Q: The target is a C_GCAxxG_C_C family protein from Myxococcales.

Target sequence: MTRDEKVRALREKARVLYEGKEVAHRSCGVALAETFGRDPRPYLTLRRGGLTGEGLCGAVLAGQLVLGELLGGDDFTAPAPPALREALERYRAAVAARLRTGGAESLVCNALVGRFPIFQSEERAAFCTDIAATVAEIVAEIAVDLGAEVEVTAMRPSTPLRG

Starting minibinder: SRERRERLIREQARRAVKYLEEEFPGYSRRELAEAAFEYLKLLFRYNPDYKPEDPIEPTLDLMSPSERRYFLRQMKLAVRQKLRER

In silico complex, binder last:
Amino acid sequence: MTRDEKVRALREKARVLYEGKEVAHRSCGVALAETFGRDPRPYLTLRRGGLTGEGLCGAVLAGQLVLGELLGGDDFTAPAPPALREALERYRAAVAARLRTGGAESLVCNALVGRFPIFQSEERAAFCTDIAATVAEIVAEIAVDLGAEVEVTAMRPSTPLRG
Amino acid sequence: SRERRERLIREQARRAVKYLEEEFPGYSRRELAEAAFEYLKLLFRYNPDYKPEDPIEPTLDLMSPSERRYFLRQMKLAVRQKLRER
């Protein structure tokens, strides 16, 4: 696959996993983890801004964790590898420039979705789907461009863990 | 199956009407159940902690008072929107 084909496939995988129309819905962190072949179990806590809405967007946090898993190296007692440092600088800049936040004052979950009077609505779901897909696109671009091995794998109809 | 899941959601929607009647006195129980059905479809799609097999009343009784108030407010807002669309 070309770089661009791989990035588009990973974006589309995250979109489908979060949207939950063709496969069972995954929460934002789980969708990102599954997109990049990571164990989704640690990502369960990221949904709904840490369950209360008071934490950061789970998709944004998950993207950072994925980059850490792909570029963080195997020696957790050493300084962060230069590639990971570069990845996070690019990530912060790309999120700031490209995430469609609807004019929200911050990336706190409640701030992002507070404009929707009904949380369980198609409008809110579509908004969060776009965020998850955009994060996956950004992570895929950074990971590939910095030499991480990124594979596009099939989606499962459901996951055995709650998402 | 999808058909069985929809039947279960419709049953929960009928059970939910008791929480809606005071807010919407000009509507029949059938009208309220239909509006609630549309909301509950989205609830069960996006929140795996809620299952259509579980009766709505015990589910609400297990919530904290603040969670219960939020849940009911969200449902009432959704039902109001659906009734206005008619």

A: Every structure and binding effect here comes from computation, not experiment.

Q: Binder Leu42 rests against target Gln120, Ser121 and Glu122, and binder Leu77 against target Ile118. How does Leu42Gln + Leu77Tyr alter the interaction?

A: The predicted interaction is greatly diminished, with no reliable binding pose. A polar glutamine may pack poorly in place of leucine, or the larger tyrosine may crowd target Ile118.

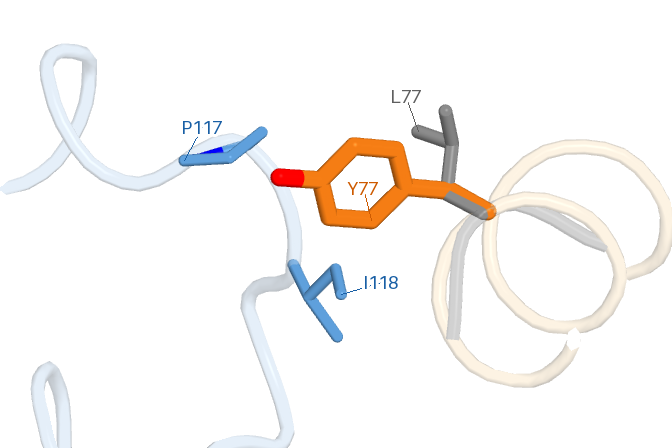
Leu77Tyr near target Pro117 and Ile118, overlaid on the earlier pose, with the old side chain gray, the new one orange and target residues blue. In every panel, a dashed line is a polar contact in that particular model; the description keeps to bonds found in a majority of the models.

Q: Binder Leu43 contacts target Gln120, and binder Gln81 contacts target Ile118. How does Leu43Phe + Gln81Glu rate for affinity?

A: Negative, by prediction, and the pose is uncertain. Glutamate might be repelled by nearby target Glu123, though the bulkier phenylalanine could also be responsible.

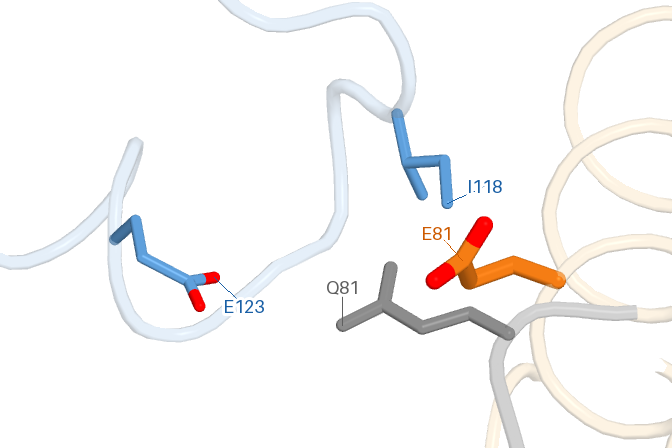
Gln81Glu with target Ile118 and Glu123.

Q: Binder Tyr46 lies against target His25 and Ala125, while loop residue Lys51 has no lasting contact. Which way does Tyr46Phe + Lys51Ser shift affinity?

A: Upward; predicted affinity rises, and this mutant becomes the incumbent. Phe46 keeps both contacts, and Ser51 makes no stable one. Binder Arg45 now hydrogen-bonds to the backbone of target Glu19 and leans on target Lys21, while binder Leu43 loosens from target Gln120. This rearrangement may help, but neither mutation can be credited alone.

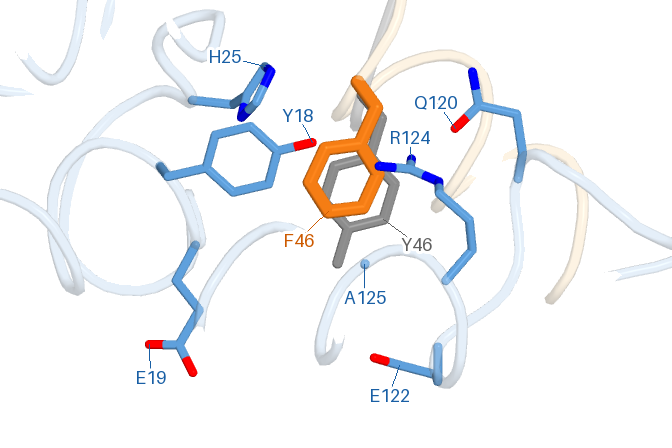
Tyr46Phe among target residues including Glu19, His25 and Ala125.

Q: Binder Arg5 touches target Leu161, and Phe46 sits on target His25 and Ala125. What is the consequence of Arg5Ile + Phe46Val?

A: Predicted binding is sharply reduced, without a dependable pose. Valine is probably too short to cover the ring's patch, although losing Arg5 may contribute.

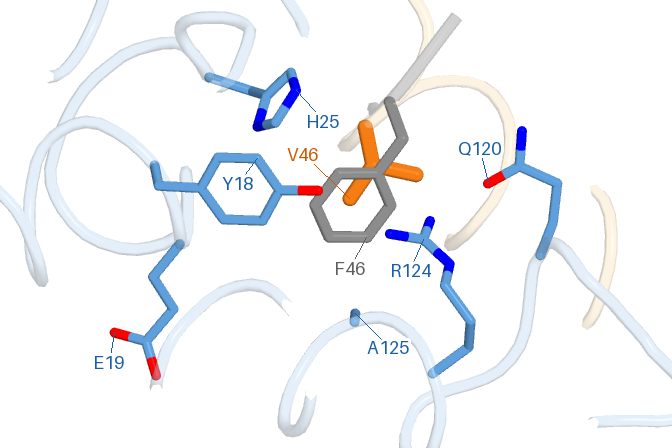
Phe46Val near target His25 and Ala125.

Q: Binder Arg45 bonds to target Glu19 and lies against Lys21, despite their like charges. Binder Gln74 hydrogen-bonds to the backbone of target Pro117 and Phe119. What does Arg45Asn + Gln74Phe do to the interaction?

A: It greatly weakens the modelled interaction, and the binder docks differently. Asn45 holds no partner, and Phe74 meets target Lys13, Val152, Thr153 and Met155. Asparagine lacks arginine's reach and phenylalanine's ring cannot make those hydrogen bonds, so two anchors are probably lost together.

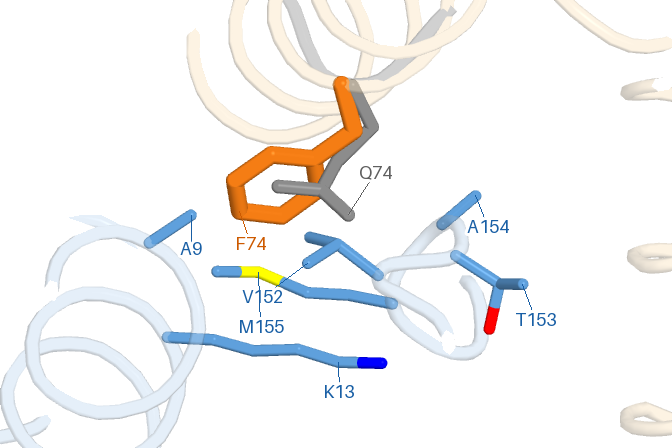
Gln74Phe with target Lys13, Val152, Thr153 and Met155, the old binder overlaid on the new pose.

Q: Binder Asn47 grazes target Arg47 and Gln120, and binder Glu53 grazes target Leu161 and Arg162. Binder Ser66 has no regular partner, and Gln81 rests on target Ile118. How does Asn47Ser + Glu53Gln + Ser66Arg + Gln81Lys rate?

A: Strongly positive in the prediction, making this the incumbent. Lys81, on helix 4, still lies against target Ile118 and adds a salt bridge to Glu123. Ser47 and Gln53 only brush target Gln120 and Arg162, respectively, and Arg66 stays free. Lysine's hydrocarbon stem and charged tip offer a plausible explanation, though its effect is not isolated.

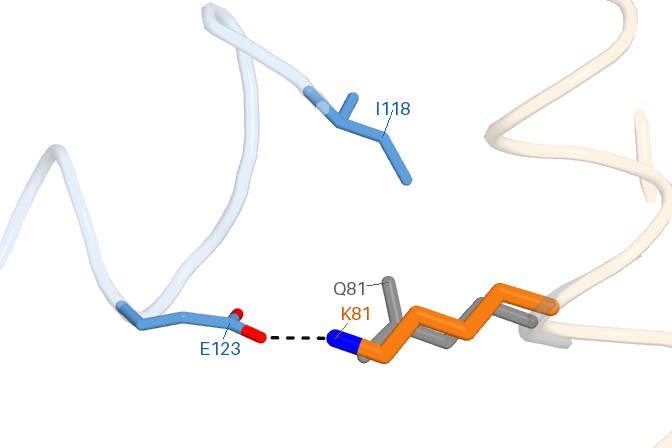
Gln81Lys with target Ile118 and Glu123.

Q: Binder Leu43 now only skims target Gln120, and Arg84 has no persistent contact. Where does Leu43Thr + Arg84Ala move affinity?

A: Downward; computed affinity drops steeply. Thr43 skims the same residue and Ala84 has no partner, so the contacts offer no explanation. Threonine branches next to the backbone and might unsettle helix 2.

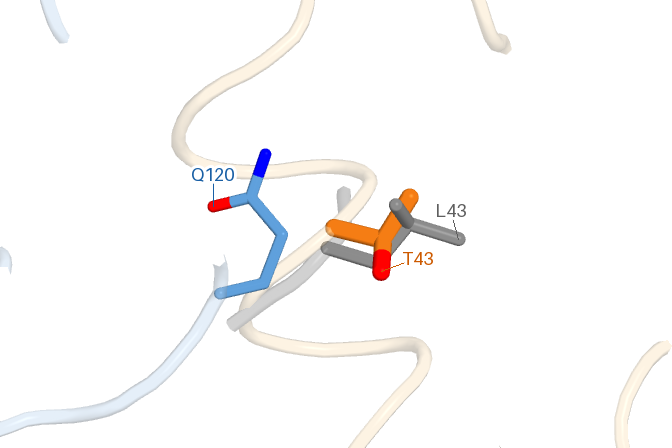
Leu43Thr beside target Gln120.

Q: Binder Arg2 brushes target Lys21, and Gln74 bonds to the target backbone. Binder Ala78 and Lys81 contact target Ile118, with Lys81 also pairing with Glu123. What follows from Arg2Phe + Gln74Met + Ala78Leu + Lys81Arg?

A: Much weaker predicted binding, and no trustworthy pose. Methionine lacks glutamine's hydrogen-bonding amide, and leucine may not fit where alanine did, but the four effects cannot be separated.

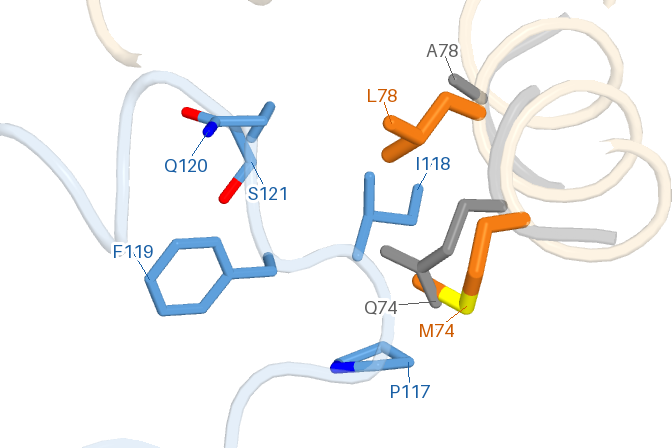
Gln74Met and Ala78Leu near target Pro117, Ile118 and Phe119, overlaid on the earlier pose.

Q: Binder Phe37, on helix 2, makes no sustained contact, and Leu43 skims target Gln120. How does Phe37Tyr + Leu43Thr alter the interaction?

A: The computed interaction is greatly diminished. Both positions keep their minimal roles, and binder Tyr39 and Arg45 even gain contacts with target Ile118 and Gly20, respectively. The contacts do not account for the loss. Suspicion falls on Thr43, shared by two poor mutants, though never tested alone.

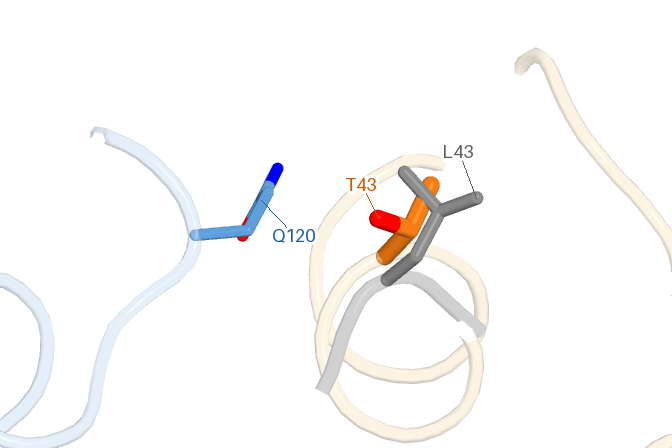
Leu43Thr next to target Gln120.

Q: Binder Leu42 spans target Gln120, Ser121 and Glu122, while Phe46 covers target His25 and Ala125. How does Leu42Phe + Phe46Leu rate?

A: Strongly negative for predicted affinity. Phe42 retains only target Glu122. Leu46 keeps both partners and adds a hydrogen bond from its backbone to His25. Binder Leu43 settles against target Gln120, and Arg45 gains target Gly20 and a salt bridge to Glu122. Shape seems to matter more than these additions, since the swap preserves composition but moves the ring.

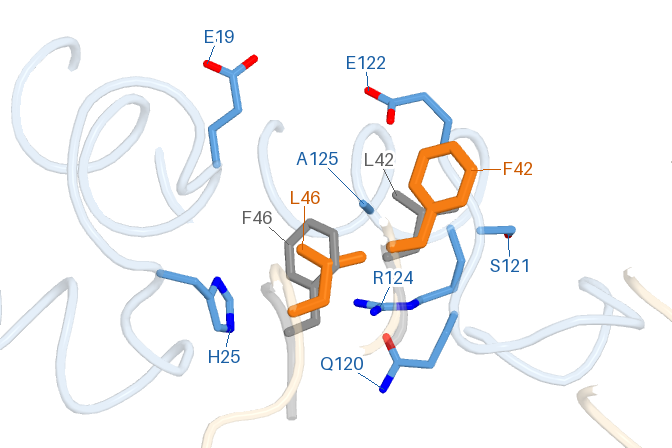
Phe46Leu and Leu42Phe with target His25, Gln120, Ser121, Glu122 and Ala125.

Q: Binder Leu42 and Phe46 have those same partners, Leu77 and Lys81 contact target Ile118, and Lys81 pairs with Glu123. Which way does Leu42Val + Phe46Ile + Leu77Met + Lys81Arg shift affinity?

A: Downward; affinity is expected to drop. Val42 loses target Gln120, and Ile46 trades His25 for Gln120. Met77 adds target Pro117, while Arg81 keeps the salt bridge but leaves Ile118. Binder Leu43 and Arg45 gain the same contacts as in the previous mutant. The smaller side chains on helix 2 may fill the interface less well.

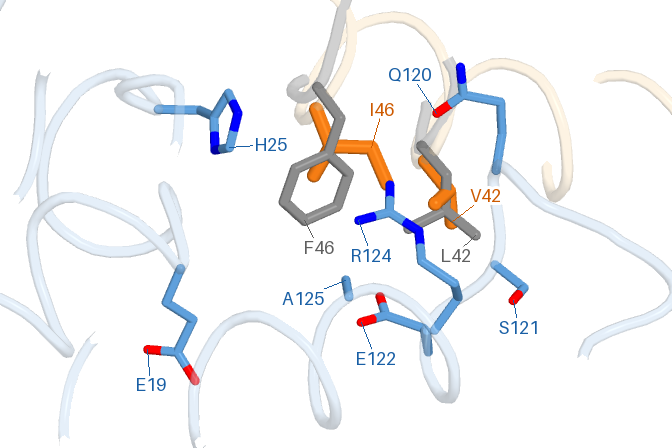
Phe46Ile and Leu42Val with target His25, Gln120, Ser121, Glu122 and Ala125.

Q: Binder Tyr39 leans on target Gln120, and Ala78 on target Ile118. What is the consequence of Tyr39Ile + Ala78Ile?

A: Binding is predicted to fall sharply, and no pose is convincing. The mutations remove a broad ring at one site and add bulk at an apparently tight one; either could disrupt the fit.

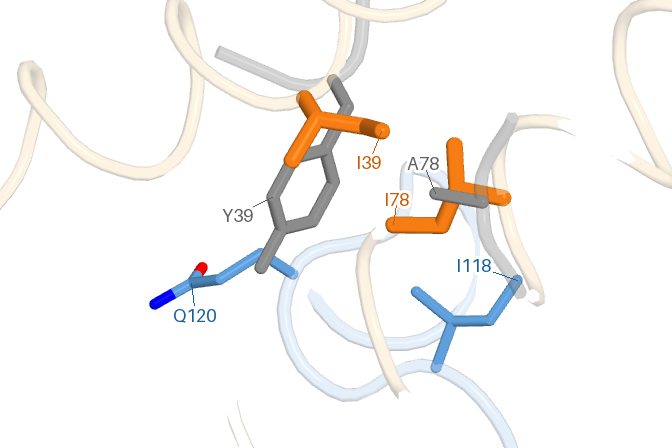
Tyr39Ile and Ala78Ile with target Ile118 and Gln120, overlaid on the earlier pose.

Q: Binder Pro48 rests on target Arg47, and Gln74 bonds to the backbone of target Pro117 and Phe119. What does Pro48Asp + Gln74Ile do to the interaction?

A: It greatly diminishes the predicted interaction, leaving the pose unresolved. Isoleucine, like phenylalanine and methionine, cannot replace the amide's hydrogen bonds. Removing proline may also loosen the binder's loop.

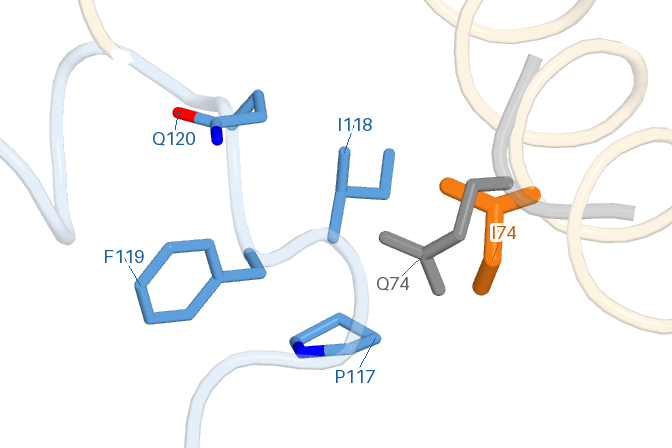
Gln74Ile with target Pro117, Ile118, Phe119 and Gln120.

Q: Binder Leu43 and Ser47 graze target Gln120, Asp54 grazes target Arg162, and Ala78 contacts target Ile118. How does Leu43Ala + Ser47Asp + Asp54Glu + Ala78Val rate?

A: Strongly negative, by prediction, with no settled pose. Every enlargement of Ala78 has accompanied this result, suggesting little room there, although other mutations were always present.

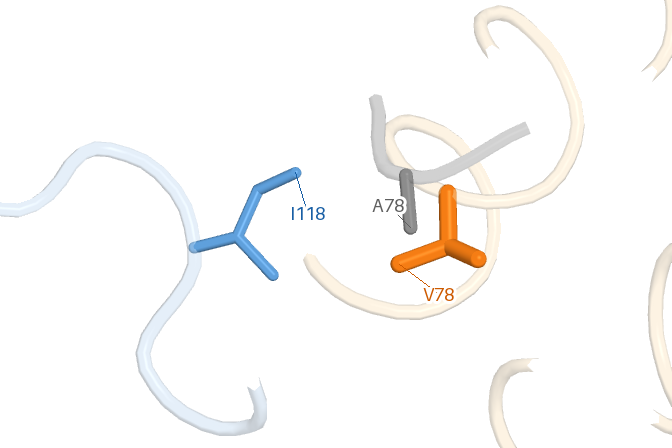
Ala78Val beside target Ile118.

Q: In the binder's loop, Asp49 forms a salt bridge with target Arg47, and Ser51 brushes target Arg162. Where does Asp49Tyr + Ser51Asp move affinity?

A: Downward; modelled affinity falls. Tyr49 only grazes target Leu51, and Asp51 finds no stable partner. The lost salt bridge is the likeliest cause, and a negative charge two positions along does not restore it.

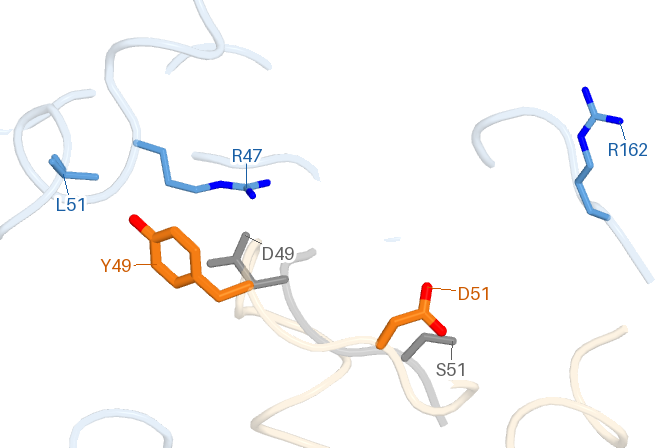
Asp49Tyr and Ser51Asp with target Arg47, Leu51 and Arg162.

Q: Binder Phe46 covers target His25 and Ala125, and Gln53 brushes target Arg162. What follows from Phe46Tyr + Gln53Glu?

A: Predicted binding is essentially unaltered, so the incumbent stays. Tyr46 keeps the ring's contacts and hydrogen-bonds to the backbone of target Glu19, while binder Arg45 loses its bond there. Glu53 only grazes target Arg162 and Gly163. One hydrogen bond apparently replaces another, suggesting that either ring is acceptable.

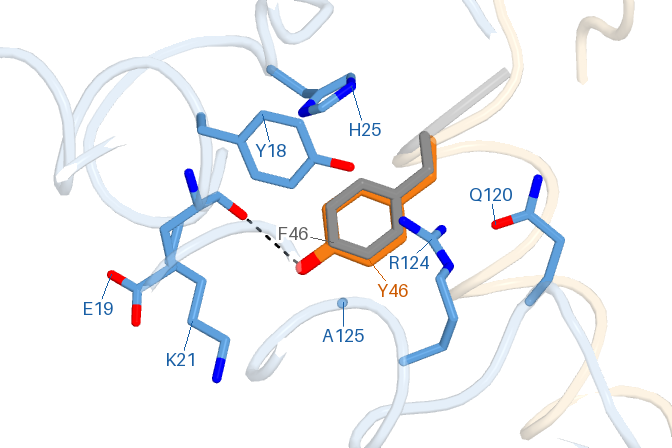
Phe46Tyr among target residues including Glu19, His25 and Ala125.

Q: Which design is best overall?

A: The one carrying Tyr46Phe + Asn47Ser + Lys51Ser + Glu53Gln + Ser66Arg + Gln81Lys. It has a confidently modelled interface and far better predicted binding than the start.

Final sequence: SRERRERLIREQARRAVKYLEEEFPGYSRRELAEAAFEYLKLLFRFSPDYSPQDPIEPTLDLMSPRERRYFLRQMKLAVRKKLRER

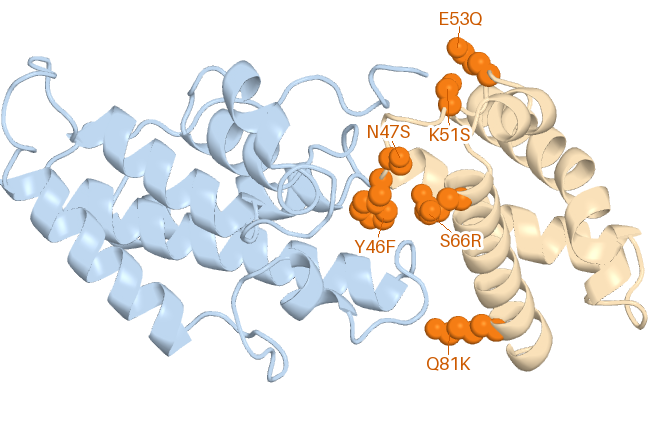
The final complex, with the target pale blue, the binder pale orange and side chains that differ from the start as orange spheres.

Q: What does this target want from a binder?

A: The predictions favor two helices gripping the target's stretch from Pro117 to Ala125, though combined mutations make each preference an inference.

On binder helix 2, they favor Tyr39 against target Gln120, Leu42 across Gln120 to Glu122, Arg45 reaching the Glu19 backbone, and an aromatic ring at 46 over His25 and Ala125. Leu43 seems worth keeping despite its slight contact. In the following loop, Pro48 and an acidic residue at 49 engage target Arg47.

On helix 4, they favor the amide of Gln74 for the backbone of target Pro117 and Phe119, Leu77 and a small Ala78 against Ile118, and Lys81 to reach both Ile118 and Glu123.

They disfavor replacing Leu42, threonine at 43, aliphatic side chains at 46, losing the charge at 49, nonpolar residues at 74, bulk at 78 and probably negative charge at 81.